User: My target is an HD domain-containing protein from Corynebacterium casei: MSDRHKDFIGIDDRRLLHVREVGRVCAELADSLFGWPESKSREMFILGFIHDVGYEYSSDQQQHEEIGGTILKPMGFKYAQEVYCHGNPEVTEMTHELLILNIADMSVNGSGQRVSFDQRLQDIENRYGVESSQYQNAVALTSKIESELERLGKTIPDLQLR

The starting design is a 67-residue minibinder: QSRVVVLEFNLGGQNLRFEIGKGKEAPESYIESVVKFFNEWVDKLSLEDIEEVLVELARTYIKAKKQ

Here is the predicted structure of the unmutated complex.
Amino acid sequence: MSDRHKDFIGIDDRRLLHVREVGRVCAELADSLFGWPESKSREMFILGFIHDVGYEYSSDQQQHEEIGGTILKPMGFKYAQEVYCHGNPEVTEMTHELLILNIADMSVNGSGQRVSFDQRLQDIENRYGVESSQYQNAVALTSKIESELERLGKTIPDLQLR
Amino acid sequence: QSRVVVLEFNLGGQNLRFEIGKGKEAPESYIESVVKFFNEWVDKLSLEDIEEVLVELARTYIKAKKQ
Repeated sequence: MSDRHKDFIGIDDRRLLHVREVGRVCAELADSLFGWPESKSREMFILGFIHDVGYEYSSDQQQHEEIGGTILKPMGFKYAQEVYCHGNPEVTEMTHELLILNIADMSVNGSGQRVSFDQRLQDIENRYGVESSQYQNAVALTSKIESELERLGKTIPDLQLR
Repeated sequence: QSRVVVLEFNLGGQNLRFEIGKGKEAPESYIESVVKFFNEWVDKLSLEDIEEVLVELARTYIKAKKQ
């Protein structure tokens, strides 16, 4: 691990708003989408809470998702692979945990508010631009999520009703 | 000046303790603390308590970085 990681903690005030709510959505989806026990909802909350730890280390050459997963894997985090893969529309296997994380991340904006996928895509477009890999990947990811939900015979519950 | 902040919780009669700071005794990073918390406590705490611990942990690390 490079010395650069000693200068970053993996969380800041704004990121906390986002990841806290992503964690909550992950926990809700574990139950509402898959009927998993509360023990799994607790794990999924933590996955959502920690998923963006690579954000401050990202560069032109490496995305925060891959950095976060690379940091977490030697620490033995059970879901390091899901952190590594989130946001990637070309993942070869979308596990149920990865599907939940991707849905949650697309359902919560940078301010921690729950939004539709369309609103989330608009926010990403505004932040990075229509030509960016971030936006193009988010569009493709939305299609992949929808394909996976259709294959499983499932729909996302209304997250804004709480 | 480096300072070690101690964050403690007493949850369900069990004590949970974190040492946070830039001290030379190599306190755990935020990320290490969350992973150790996952491994030791996820099966022992309610979802509400887990959220409370992680939010306070994050806030404490953020505050320590600003000093």

How does it sit on the target?

Model: It uses two helices and the loop between them. The first helix lays Ile31, Val34, Val35 and Phe38 across a hydrophobic patch that includes target Ile46, Ile50, Met75 and Phe77. The loop backbone hydrogen-bonds to target Arg42. The second helix covers target Phe45 and Phe49 and forms salt bridges nearby.

Every structure and outcome here is a computed prediction, unconfirmed by experiment. Each trial makes substitutions in the template, the best binder so far.

User: What does Val42Thr + Leu45Glu + Lys65Thr do?

Model: Predicted affinity rises, and this becomes the template. Both loop positions keep their backbone bonds to target Arg42, while Thr65 gives up a salt bridge to target Glu56. Binder Pro27 and Glu28 now reach target Tyr57, which may help, but no single substitution can take the credit.

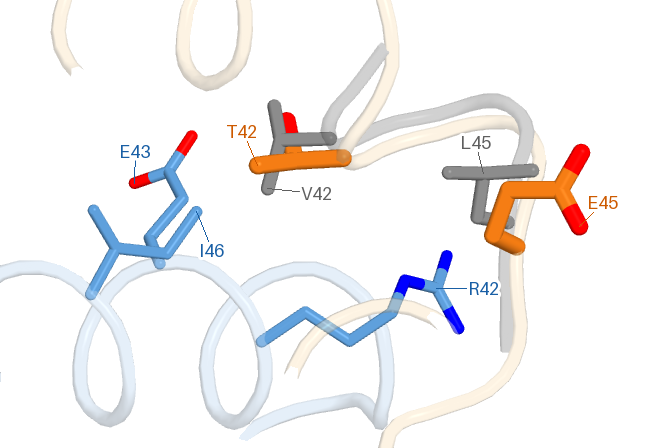
Val42Thr and Leu45Glu near target Arg42, Glu43 and Ile46, with old side chains gray, new ones orange and target residues blue. Each close-up shows one of several predicted models, with close polar atoms joined by dashes; only those that persist from model to model count as bonds in the text.

User: And Pro27Ala + Glu45Leu + Thr65Lys?

Model: Predicted affinity rises again. The restored Lys65 regains target Glu56 and now hydrogen-bonds to the backbone of target Ile9 and Ile11. Leu45 keeps the loop's backbone bond. Ala27 touches target Tyr57 as proline did, and may suit the first helix better. The new template carries Pro27Ala and Val42Thr forward.

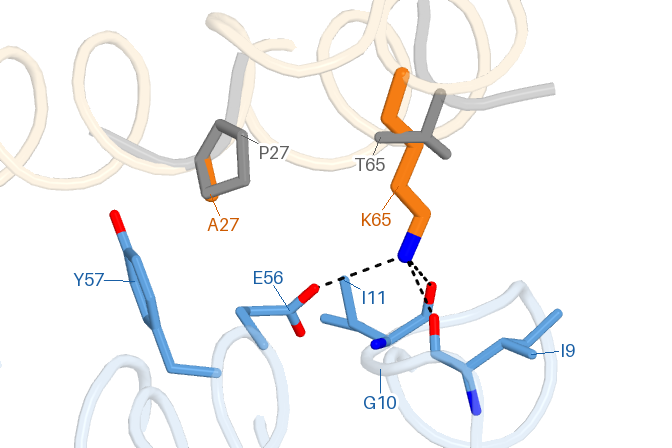
Thr65Lys and Pro27Ala with target Ile9, Ile11, Glu56 and Tyr57.

User: What about Ile31Leu + Ala58Tyr + Tyr61Phe?

Model: Predicted affinity holds steady, so the template stays. Leu31 trades target Tyr57 and Ile71 for target Ile50 and Leu72. In the second helix, Tyr58 bonds to the backbone of target Asp12 and Leu16, while Phe61 lacks the hydroxyl that bonded to target Glu56. Gains and losses may cancel.

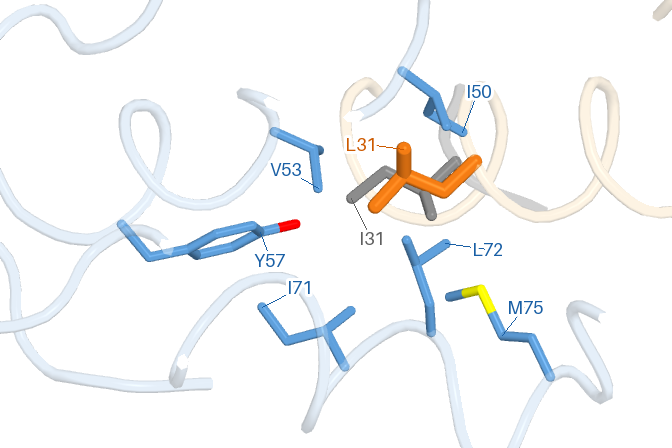
Ile31Leu among target Ile50, Tyr57, Ile71 and Leu72.

User: How does Ala27Tyr + Val55Trp + Arg59Lys fare?

Model: There is no clear change in predicted affinity. Tyr27 spreads over target Val53, Glu56 and Ile71, Trp55 swaps target Phe49 for target Leu16, and Lys59 pairs with target Asp13. Binder Ile31 loses target Tyr57 and Ile71, so the new tyrosine may partly take over surface already covered.

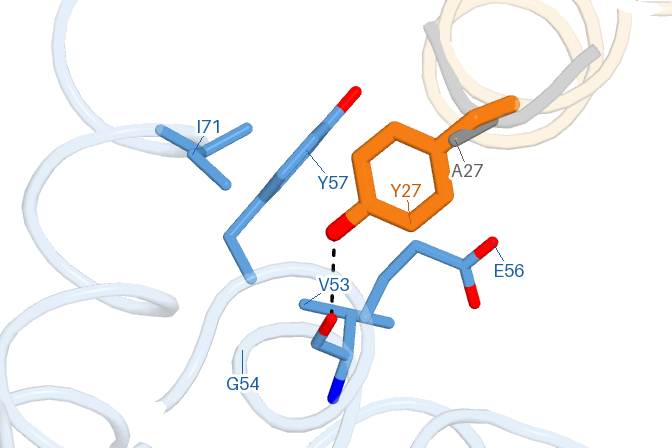
Ala27Tyr beside target Val53, Glu56, Tyr57 and Ile71.

User: And Leu11Ile + Ile31Ala + Ile62Glu?

Model: Predicted affinity stays level. Binder position 11 lies in a strand, with no lasting target contact. The small Ala31 retains only target Met75, while Glu62 bonds to the backbone of target Ile11. Binder Tyr30 gains target Ile11 and Val53, perhaps making up for the lost packing.

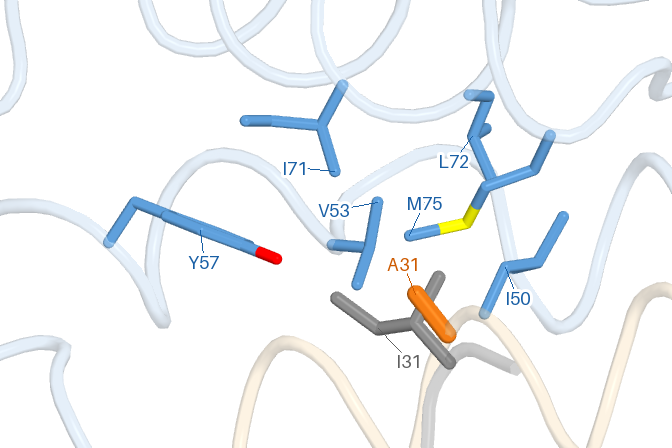
Ile31Ala facing target Val53, Tyr57, Ile71 and Met75.

User: What happens with Phe37Ile + Thr42Lys + Leu47Asn?

Model: The trial leaves predicted affinity about the same. Ile37 only grazes target Ile46, and the polar Asn47 lets go of target Ala27 and Phe45. New salt bridges, from Lys42 to target Glu43 and from binder Asp43 to target Arg42, may offset those losses.

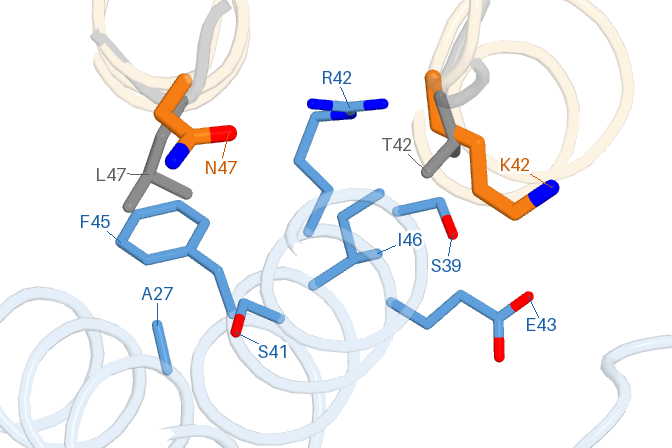
Thr42Lys and Leu47Asn near target Ala27, Arg42, Glu43 and Phe45.

User: And Glu32Met + Val34Met + Leu54Phe?

Model: Predicted affinity hardly moves. Met32 rests on target Met75 as glutamate did, Met34 extends to target Phe49, and Phe54 keeps target Ile46 and Phe49 but loses target Phe45. The extra hydrophobic bulk seems to fit without adding anything.

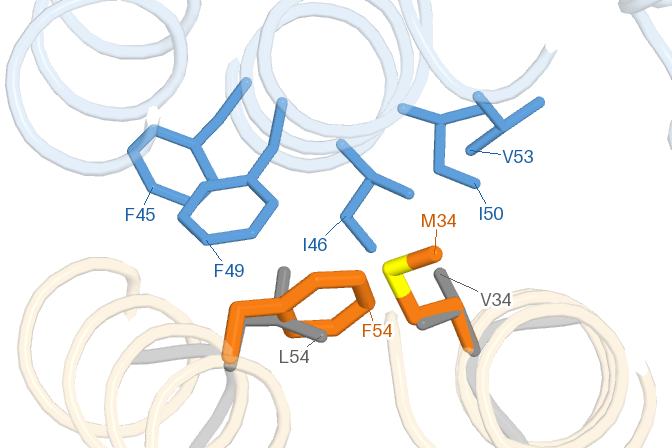
Leu54Phe and Val34Met against target Phe45, Ile46, Phe49 and Ile50.

User: What does Phe38His + Leu47Gln + Leu54Trp do?

Model: Predicted affinity falls sharply, and the template is kept. His38 loses target Lys78, Gln47 loses target Ala27 and Arg42, and Trp54 loses target Phe45. Putting two more polar side chains and a much larger one on this hydrophobic surface plausibly spoils the fit, though their effects are not separated.

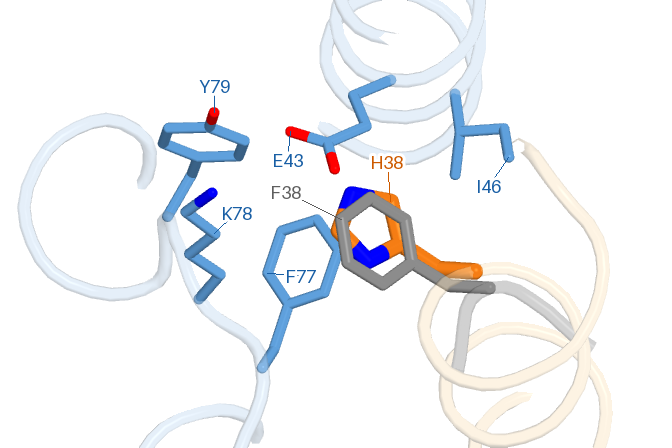
Phe38His among target Glu43, Ile46, Phe77, Lys78 and Tyr79.

User: How about Val34Phe + Ile50Trp + Val55Met?

Model: Here predicted affinity falls. Phe34 adds target Ile46 and Phe77, and Met55 adds target Leu16, but Trp50 loses target Phe45. Binder Glu32, Val35 and Phe37 each lose a contact too, suggesting that the large rings crowd the first helix away from its patch.

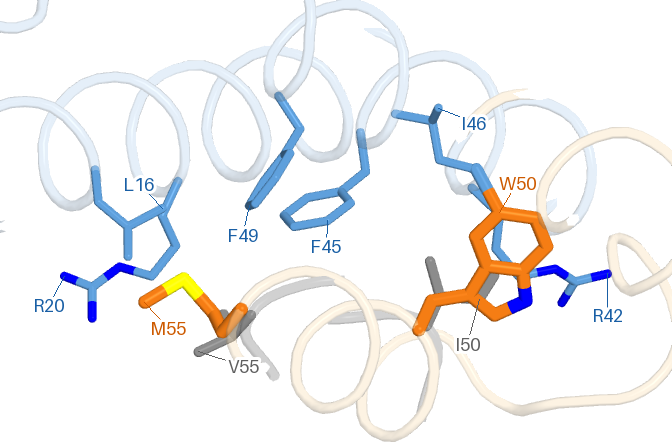
Val55Met and Ile50Trp with target Leu16, Arg42, Phe45 and Phe49.

User: And Ile31Val + Thr42Val + Tyr61Phe?

Model: Predicted affinity is essentially unchanged. The shorter Val31 touches only target Leu72 and Met75, and Phe61 drops the hydrogen bond to target Glu56. Val42 reproduces threonine's contacts, so the hydroxyl at this loop position looks dispensable.

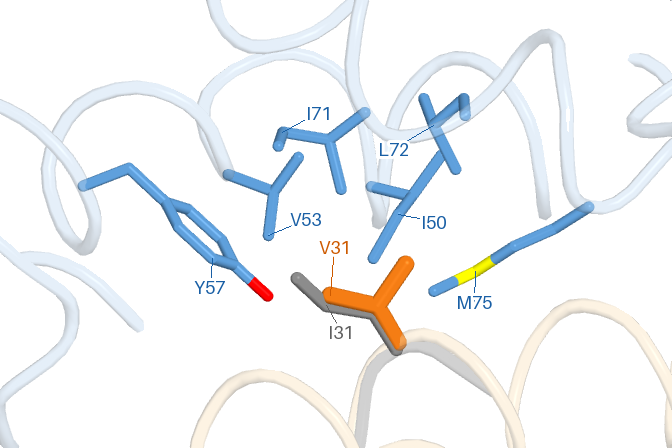
Ile31Val near target Val53, Leu72 and Met75.

User: What comes of Val55Glu + Tyr61Leu + Lys65Arg?

Model: It roughly matches the template in predicted affinity. Glu55 exchanges packing on target Phe49 for a salt bridge to target Arg20, and Leu61 keeps only target Ile11. Arg65 loses the bond to target Ile9 but still pairs with target Glu56, so either positive side chain appears workable.

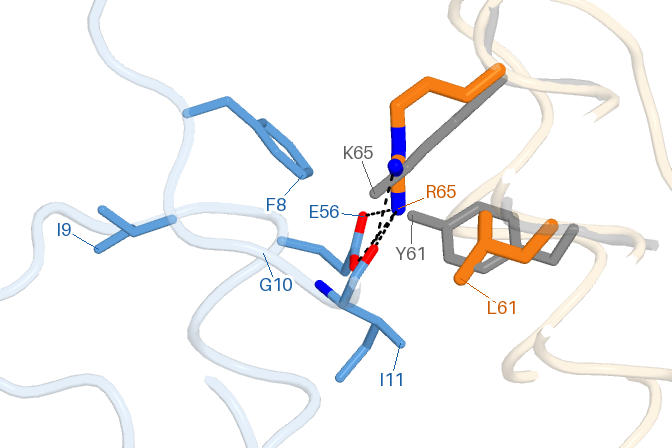
Lys65Arg and Tyr61Leu beside target Ile9, Ile11 and Glu56.

User: And Val35Glu + Phe37Tyr + Leu45Glu?

Model: Predicted affinity falls. Glu35 loses target Met75, Tyr37 leaves target Ile46, and binder Thr42 loses its hold on target Arg42, although Glu45 keeps its own backbone bond. Glu45 also featured in an earlier gain, so the likelier causes are a charge beside target Phe77 or the lost packing at binder position 37.

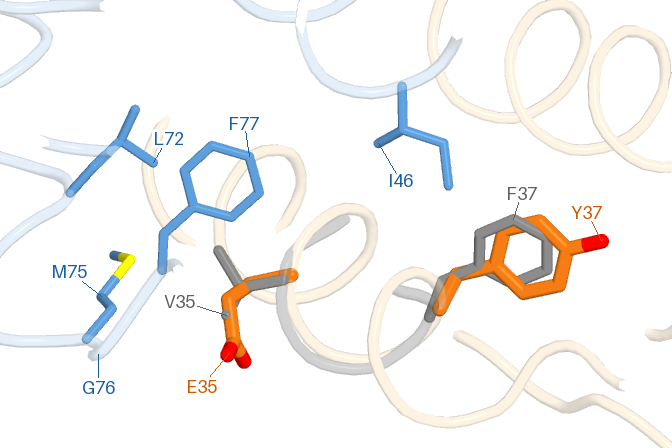
Val35Glu and Phe37Tyr near target Ile46, Met75 and Phe77.

User: What about Thr42Val + Tyr61Phe + Ile62Leu?

Model: Little happens to predicted affinity. Val42 again keeps threonine's contacts, Phe61 touches target Glu56 without bonding to it, and Leu62 adds target Asp13 while staying on target Ile11 and Asp12. These conservative substitutions seem to preserve the fit.

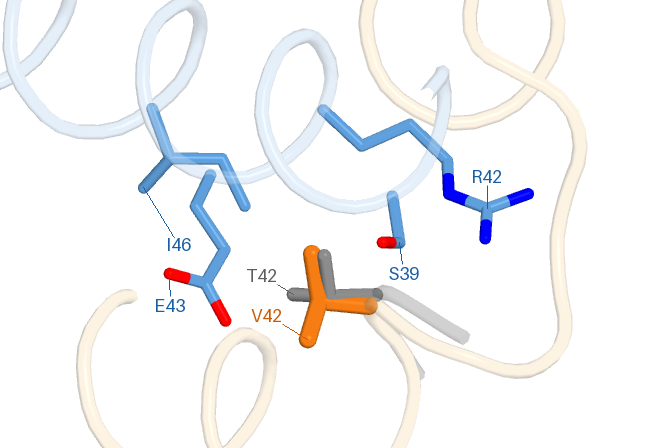
Thr42Val next to target Arg42, Glu43 and Ile46.

User: How does Glu28Tyr + Lys44Arg + Ile50Leu do?

Model: Predicted affinity remains about level. Tyr28 keeps the backbone bond to target Tyr57 and adds target Met75, while Arg44 in the loop finds no lasting partner. Leu50 slips off target Phe45 and Ile46, a loss perhaps balanced by binder Asp43 pairing with target Arg42.

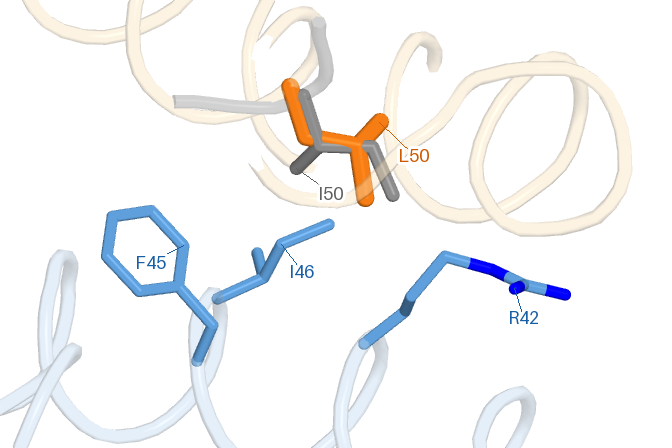
Ile50Leu beside target Arg42, Phe45 and Ile46.

User: And Val34Ile + Glu51Arg + Tyr61Ala?

Model: No real shift appears in predicted affinity. Ile34 adds target Phe49, but Arg51 replaces a salt bridge to target Arg24 with a like charge, and Ala61 nearly leaves the interface. The contacts do not readily explain why this costs so little.

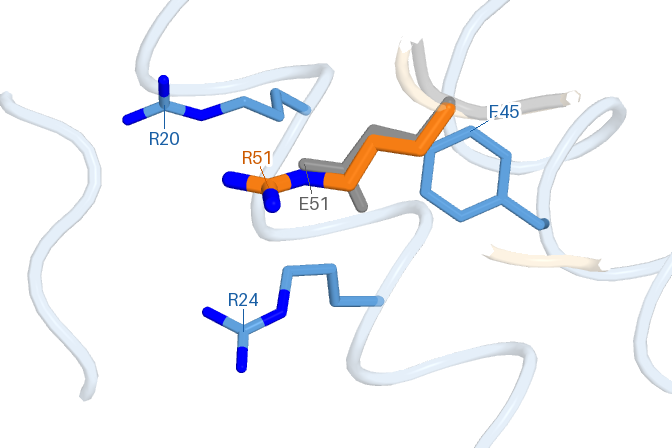
Glu51Arg near target Arg20, Arg24 and Phe45.

User: What does Phe38His + Ala58Tyr + Tyr61Phe give?

Model: Predicted affinity is comparable to the template's. His38 again loses target Lys78 and Phe61 its hydrogen bond, while Tyr58 bonds to the backbone of target Asp12 and Leu16. The earlier sharp fall may therefore owe more to Leu47Gln or Leu54Trp, unless Tyr58 compensates for histidine here.

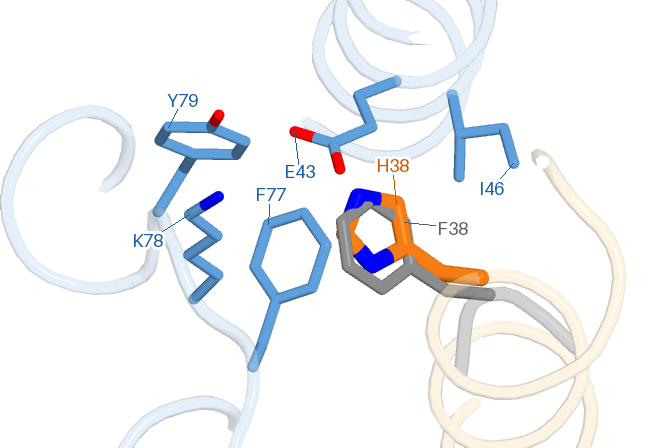
Phe38His with target Ile46, Phe77, Lys78 and Tyr79.

User: And Ala27Ser + Ile31Val + Tyr61Phe?

Model: Predicted affinity neither rises nor falls appreciably. Ser27 gains a hydrogen bond to target Glu56 as Phe61 loses one, possibly an even exchange. Val31 gives up target Val53 and Ile71 and picks up target Leu72.

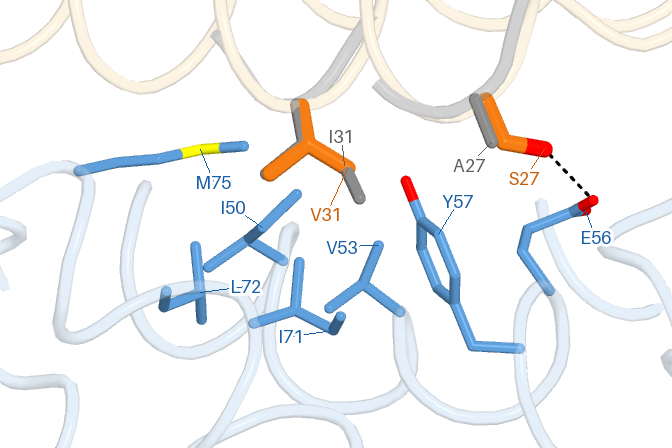
Ile31Val and Ala27Ser among target Glu56, Tyr57, Leu72 and Met75.

User: What about Glu28Phe + Val35Gly + Tyr61His?

Model: Predicted affinity holds. Phe28 adds target Met75, Gly35 loses target Met75 and Phe77, and His61 leaves target Ile11 but still bonds to target Glu56. Since binder position 35 can do without a side chain here, any harm from glutamate there probably involves more than lost packing.

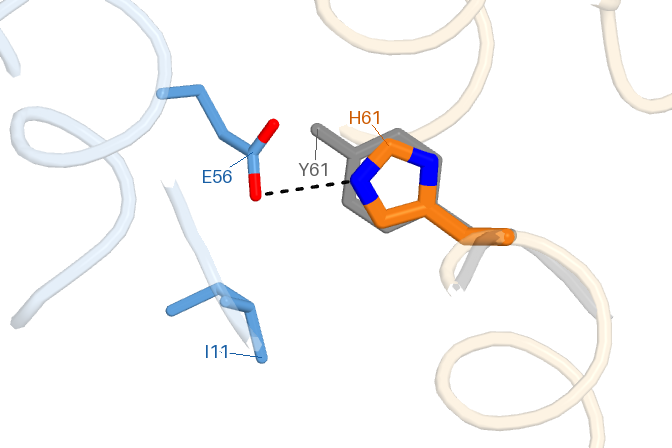
Tyr61His beside target Ile11 and Glu56.

User: Which design comes out best, and what does this target want?

Model: The template from the second trial, which exceeds the start in predicted affinity and has a confidently modelled interface. It differs by Pro27Ala + Val42Thr: QSRVVVLEFNLGGQNLRFEIGKGKEAAESYIESVVKFFNEWTDKLSLEDIEEVLVELARTYIKAKKQ

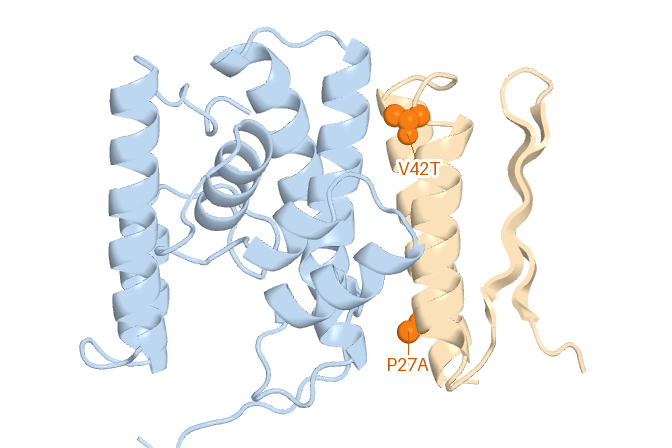
The whole final complex, with the target pale blue, the binder pale orange, and the Pro27Ala and Val42Thr side chains as orange spheres.

Returning to Val42 is neutral in two combinations, which hints that replacing Pro27 matters more, though neither substitution is tested alone.

The predictions favor a hydrophobic center of moderate bulk. Binder Val34, Val35, Phe37, Phe38, Leu47, Ile50 and Leu54 together cover target Phe45, Ile46, Phe49, Ile50, Met75 and Phe77. Around that center, the best design has a loop whose backbone at positions 42 and 45 bonds to target Arg42, and a positive side chain at 65 that reaches target Glu56 and the backbone of target Ile11. Binder positions 28, 31 and 61 accept varied side chains, and extra contacts at the rim bring no clear predicted gain in the combinations tried.

The predictions disfavor combinations that put tryptophan at binder position 50 or 54 alongside other central changes, or glutamate at 35 together with tyrosine at 37. One polar substitution in the center can be tolerated when new bonds form elsewhere, but the predictions favor keeping that surface nonpolar and closely fitted.